Interviewer: A glutamate held by antibody arginines stands out at this site on the target, an HTH arsR-type domain-containing protein.

The target is: MVFGANPLRGAIIRLLALNPEGMTSGAIQRELNTTYQTVFRHLQEMESTGIVTSDAGEKRQGQRVIYVLDSSALRAALHGYEAYLLGG

The starting antibody Fv is: VH: QVQLTESGPGLVAPSQSLSITCTVSGFSLSNYAVHWVRQPPGKGLEWLVVIYLQDNAYYNSALKSRLSISKDNSKSQVFLKMNSLQTDDTAMYYCARQGPRAYWGQGTTLTVSS VL: DIELTQSPATLSVTPGDSVSLSCRASQSIDNDLHWYQQKSHESPRLLIKYANILESGIPSRFSGSGSGTDFTLSINSVETEDFGMYFCQQKYQFPLTFGGGTKLEIK

This is the structural model for those sequences.
């Protein structure tokens, strides 16, 4: 990206946007041909800020966690970043 | 089992402030965002605010000057404070969990009357 | 703010009829439109998410369609338990907003 954004995080966001019903981390990992730990780190960071939500708190060990994009939170974050970049 | 329960003062005079509490069980506030939504009698739904895992919040701009939200993860409680109450703030107040599945509390009634 | 306009305000039907409820957005919201049912004295219940995805546990007689600005909730063969209020909600951007509702009532 032109301003140095993390390309993998952007790709994860794009995949979740294209799959509004959600994706497992395994499906994201396979689509992007990357490691579980890398995908998990990005998902965890995005979940902490609200850009992504999941059902992880409802899953037992071995059950697949579904991650879903929060479009409103994403748009709010992008708007805030744009304002910051422009001196706001 | 996921459950949200609202509690508040019921009846409040105009110009006063209120605090409504959402007590949650069956999930952790460290894992899920919570919304507040209100519904005046016989009318539609109005979204008020959401608080996310790290206490970042987004408010309905029409009400932002009068609203604040906070939470205590250890007590499993979310707090909505509203100042400068008016009679048109009379409504049922709901809390709802964000996530792939939707859960709502049963609501608590606030009446603002002289 | 994104305004959602629901029509009709009231729809009177006999059980077994099929119905369609409309929700129109004041600007494009892609597919970020969600449908709720609210029965008398109850909290809202999510039916459809992202315009056309059925929430778990919701009967298959409910379906949703549309994108952009025009959205439809369809109920195939209305049952007596379906009477109540129906609201659409957009989650495209803050503030999140709801439509004014459609009341589905027995004829």

How should I read the results?

Designer: Every structure and effect on binding here is computed, not measured. HC and LC mark the antibody's heavy and light chains, each numbered sequentially.

Interviewer: LC Lys91 and Tyr92, in CDR-L3, hydrogen-bond through their backbones to target Ser72 and Arg75 respectively, and the tyrosine also rests against that arginine. Is LC K91G+Y92Q stronger, weaker or unchanged?

Designer: Much weaker, by prediction, with no reliable bound arrangement. Added flexibility and the missing ring may unsettle the loop, though neither replacement is isolated. The starting design stays.

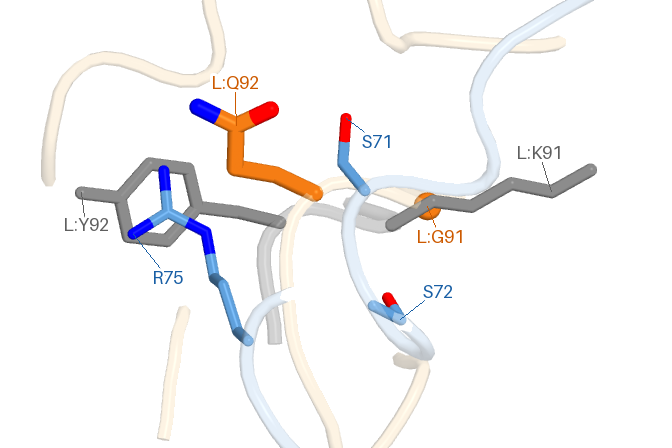
LC K91G+Y92Q by target Ser71, Ser72 and Arg75, with old side chains gray, new ones orange and target residues blue. The close-ups each come from a single predicted structure, whose polar contacts are dashed; some don't hold up in repeat predictions, and the text doesn't count them.

Interviewer: LC Asp32 in CDR-L1 hydrogen-bonds to target Ser71, while LC Phe94 in CDR-L3 covers target Ser72, Ala73 and Ala76. Does LC D32N+F94L damage binding?

Designer: It doesn't; predicted binding improves, making this the running best. Asparagine keeps the hydrogen bond without the charge, and leucine contacts just target Ser72. HC Tyr103 takes over from HC Tyr32 in bonding to target Glu58, so the antibody may settle differently.

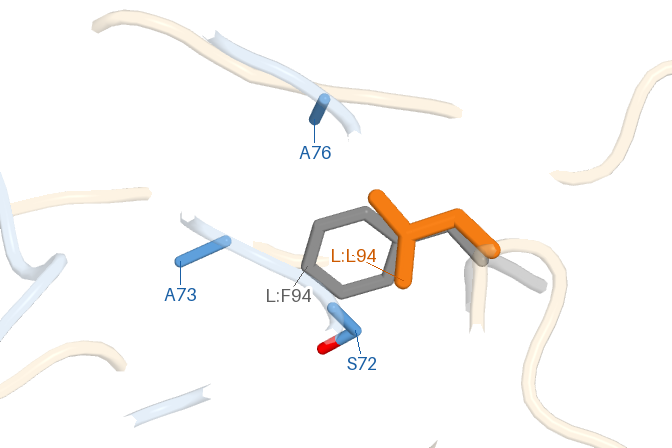
LC F94L by target Ser72, Ala73 and Ala76.

Interviewer: With LC Leu94 now against target Ser72, can I order LC L94V without worrying about losing binding?

Designer: No, expected binding drops sharply, and no dependable complex emerges. Valine is shorter and branches nearer the backbone, so it may miss the surface or distort the loop.

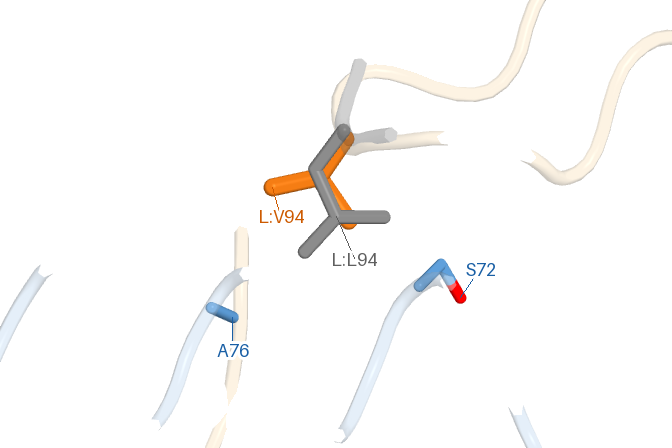
LC L94V by target Ser72 and Ala76.

Interviewer: HC Pro100 in CDR-H3 nestles against target Ser54, Asp55 and Val68. Does HC P100Y bind more tightly than the running best?

Designer: No; modelled binding is far weaker, and the antibody's placement becomes uncertain. Proline probably supplies a compact, rigid turn that bulky tyrosine cannot reproduce.

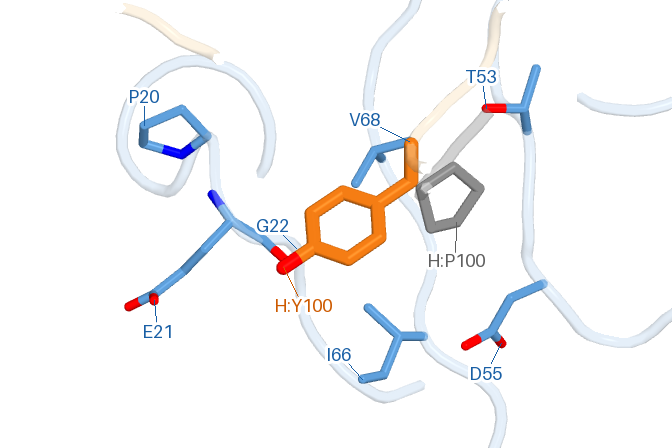
HC P100Y by target Pro20, Thr53, Asp55 and Val68.

Interviewer: HC Leu53 in CDR-H2 leans on target Ser48. Which way does affinity move with HC L53Q?

Designer: Strongly upward in the prediction, so this mutant becomes the running best. Glutamine keeps that contact and hydrogen-bonds to the backbone of target Glu47. Its amide likely suits this polar helix end better than a hydrocarbon does. HC Gln54 also gains contact with target Thr49, and HC Pro100 with target Thr53.

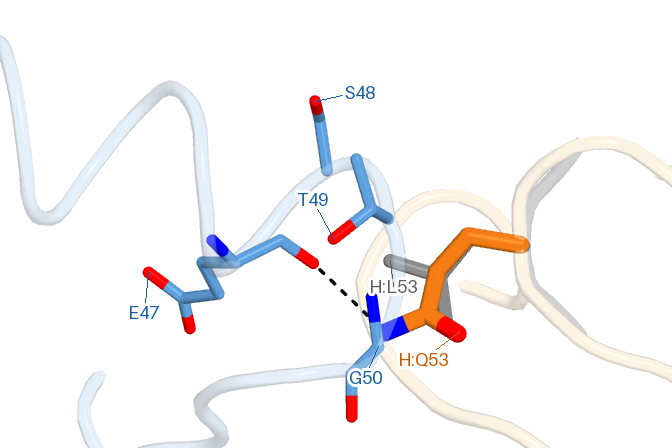
HC L53Q by target Glu47, Ser48, Thr49 and Gly50.

Interviewer: HC Gln54 in CDR-H2 meets target Thr49, and LC Gln93 in CDR-L3 grazes target Ser72 and Arg75. Where does HC Q54N + LC Q93P belong: stronger, weaker or unchanged?

Designer: Far weaker, as computed, without a trustworthy pose. Asparagine shortens the reach and proline restricts the backbone; either could be responsible.

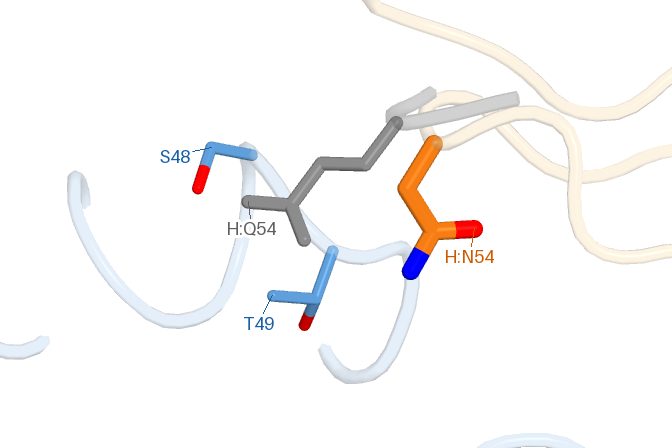
HC Q54N by target Ser48 and Thr49.

Interviewer: LC L94F restores the original ring where leucine touches target Ser72. Does that hurt binding?

Designer: It does; predicted binding suffers greatly. Phenylalanine regains target Ala73 and Ala76, but HC Gln54 loses target Thr49 and HC Pro100 loses target Thr53. The ring may shift the whole antibody, with leucine fitting between too much bulk and valine's short reach.

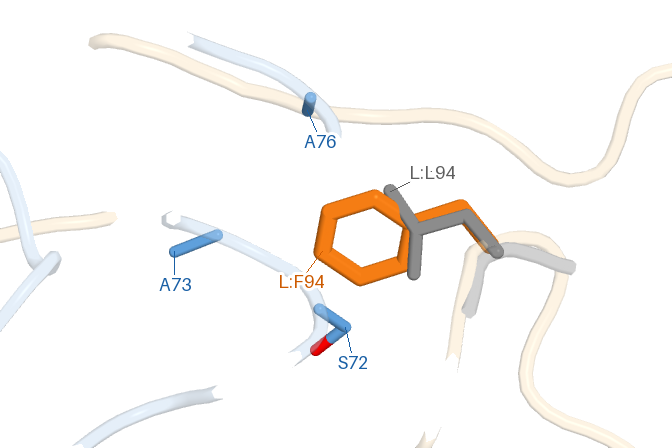
LC L94F by target Ser72, Ala73 and Ala76.

Interviewer: HC Gln54 contacts target Thr49, and HC Arg97 in CDR-H3 forms a salt bridge with target Glu58. Is HC Q54N+R97H safe to order?

Designer: No, binding is expected to drop. Asparagine only brushes target Ser48 and Thr49, histidine makes no lasting contact, and HC Tyr103 lets go of target Glu58. Shorter side chains and the lost charge plausibly share the blame.

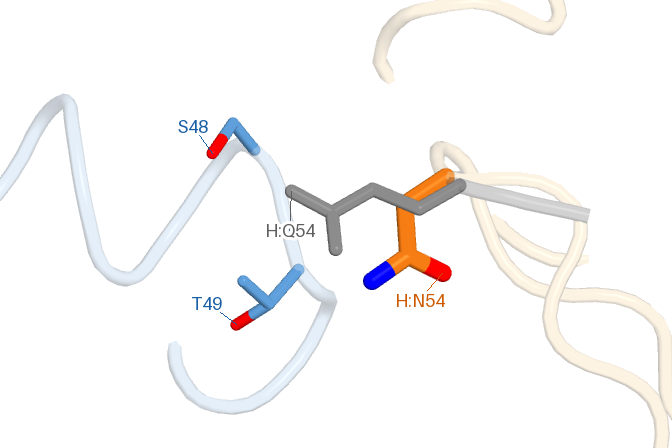
HC Q54N by target Ser48 and Thr49.

Interviewer: HC G26A+R97W replaces that same salt-bridging arginine and a CDR-H1 glycine that skims target Gly57. Does it bind more tightly than the running best?

Designer: No; computed binding is weaker. Alanine remains marginal, while tryptophan lies against target Glu58 without balancing its charge. Both mutants lacking the arginine suggest that the salt bridge matters, though neither isolates it.

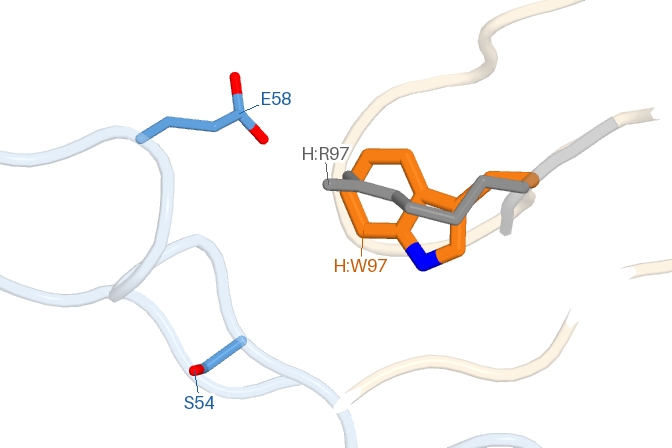
HC R97W by target Ser54 and Glu58.

Interviewer: HC Gln53 bonds to the target's Glu47 backbone and touches its Ser48. Where does affinity go with HC Q53W?

Designer: Steeply downward in the model, with no convincing docked arrangement. Like leucine, tryptophan lacks the amide, and its bulk may also crowd the helix end.

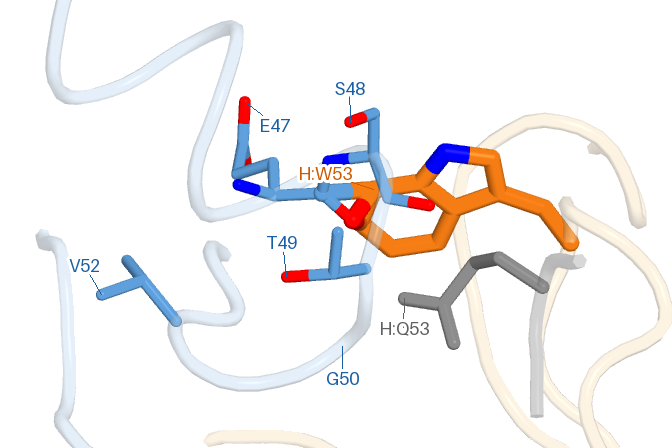
HC Q53W by target Glu47, Ser48, Thr49 and Val52.

Interviewer: HC Tyr52 in CDR-H2 touches target Ala73. LC Tyr92 lies against target Arg75, bonding through backbone and side chain. Is HC Y52F + LC Y92H stronger, weaker or unchanged?

Designer: Much weaker, by prediction. Yet both new residues keep those contacts, and LC Asp30 gains a salt bridge to target Arg75. The contacts don't explain this loss.

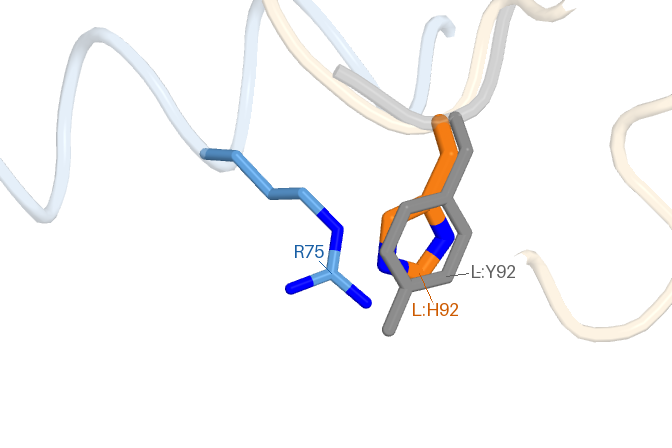
LC Y92H by target Arg75.

Interviewer: Does LC Y92P alone, replacing that partner of target Arg75, damage binding?

Designer: It does; modelled binding suffers badly, and no pose is dependable. Proline removes the ring and constrains a backbone used for hydrogen bonding. The other mutants here also hint at a preference for tyrosine.

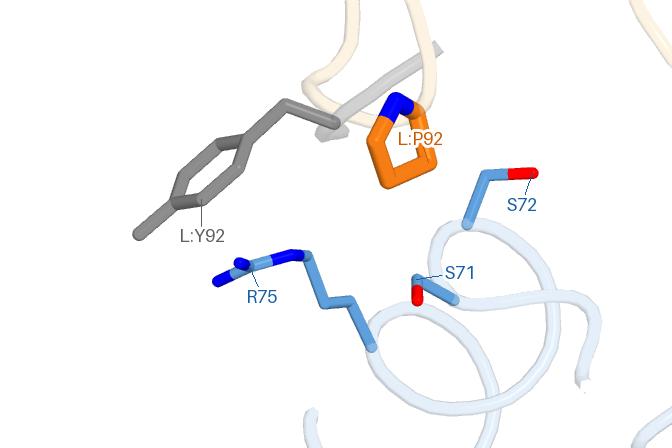
LC Y92P by target Ser71, Ser72 and Arg75.

Interviewer: HC Tyr32 in CDR-H1 rests on target Ser54 and bonds to its backbone. LC Asn31 in CDR-L1 hardly reaches target Pro20. Can I order HC Y32Q + LC N31G without losing binding?

Designer: Yes, predicted binding holds about steady, though the running best stays. Glutamine keeps the backbone bond and adds one to target Thr53, perhaps offsetting the lost ring. Glycine has no stable contact.

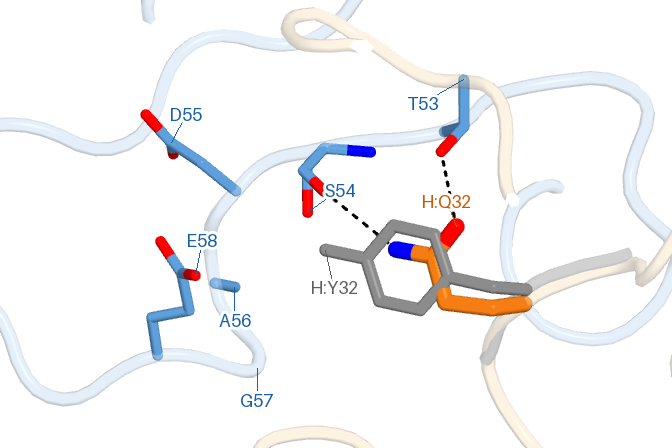
HC Y32Q by target Thr53, Ser54 and Glu58.

Interviewer: LC Asp30 in CDR-L1 grazes target Arg75. LC Tyr50 in CDR-L2 contacts target Pro20 and bonds to the backbone of target Leu69. Does LC D30T+Y50Q bind more tightly than the running best?

Designer: Yes, it is predicted to, and both replacements carry forward. Threonine makes no persistent contact, and glutamine keeps target Pro20 but loses the backbone bond. Meanwhile, HC Gln98 gains hydrogen bonds to the target's Gly50 backbone and Asp70, plus contact with its Thr53. The benefit may therefore come indirectly, from better seating of CDR-H3.

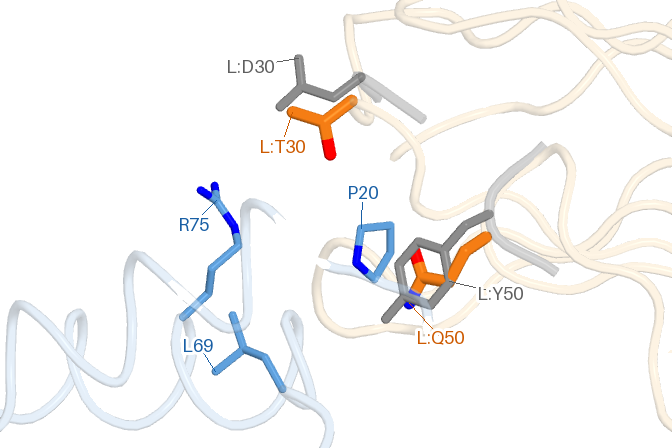
LC D30T+Y50Q by target Pro20, Leu69 and Arg75.

Interviewer: HC Tyr52 still sits against target Ala73. Which way does affinity move with HC Y52N?

Designer: Downward, as computed. Asparagine loses that contact and only brushes target Thr49, probably because it is too short to fill the ring's space.

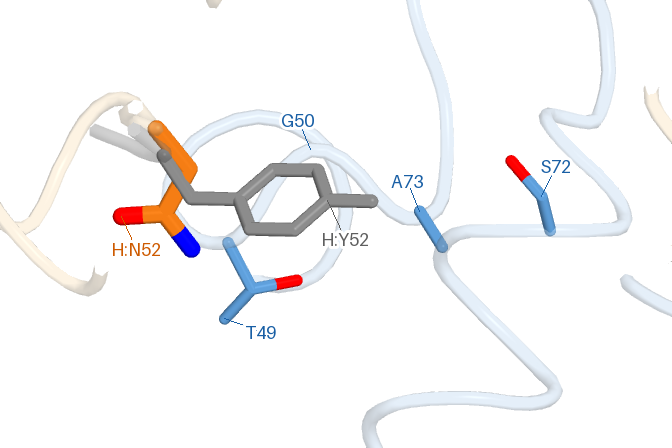
HC Y52N by target Thr49, Gly50, Ser72 and Ala73.

Interviewer: Which design comes out best overall?

Designer: The one carrying HC L53Q and LC D30T+D32N+Y50Q+F94L. Its interface is confidently modelled, and its predicted binding is far better than the starting design's.

Its sequence is: VH: QVQLTESGPGLVAPSQSLSITCTVSGFSLSNYAVHWVRQPPGKGLEWLVVIYQQDNAYYNSALKSRLSISKDNSKSQVFLKMNSLQTDDTAMYYCARQGPRAYWGQGTTLTVSS VL: DIELTQSPATLSVTPGDSVSLSCRASQSITNNLHWYQQKSHESPRLLIKQANILESGIPSRFSGSGSGTDFTLSINSVETEDFGMYFCQQKYQLPLTFGGGTKLEIK

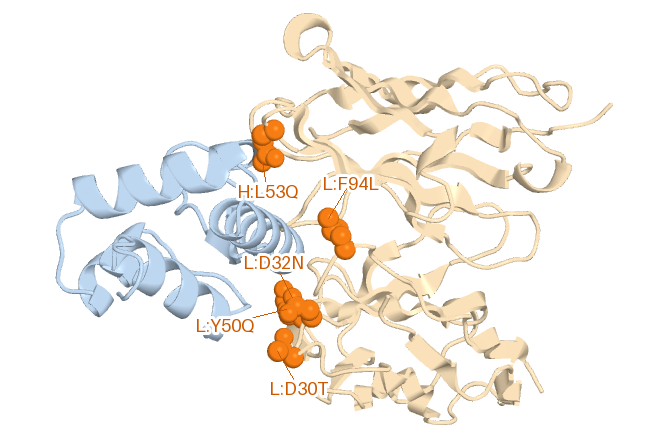
The final complex, with the target pale blue, the antibody pale orange and side chains that differ from the start as orange spheres.

Interviewer: What does this target want from a binder?

Designer: The predictions favor positive charge around target Glu58, supplied by HC Arg97 and Arg101, with HC Tyr103 adding a hydrogen bond. They favor glutamine at HC 53 for the target's Glu47 backbone, and compact HC Pro100 against the target's strands, with polar HC Gln98 reaching target Asp70. Along the target helix from Ser71 to Ala76, they prefer tyrosines at LC 92 and HC 52, and medium-sized leucine at LC 94.

They argue against large aromatics at HC 53 or 100, valine or phenylalanine at LC 94, proline at LC 92, a short side chain at HC 52, and probably losing the charge at HC 97. Extra contact at a single position need not improve predicted binding, so each replacement is best judged across the whole interface.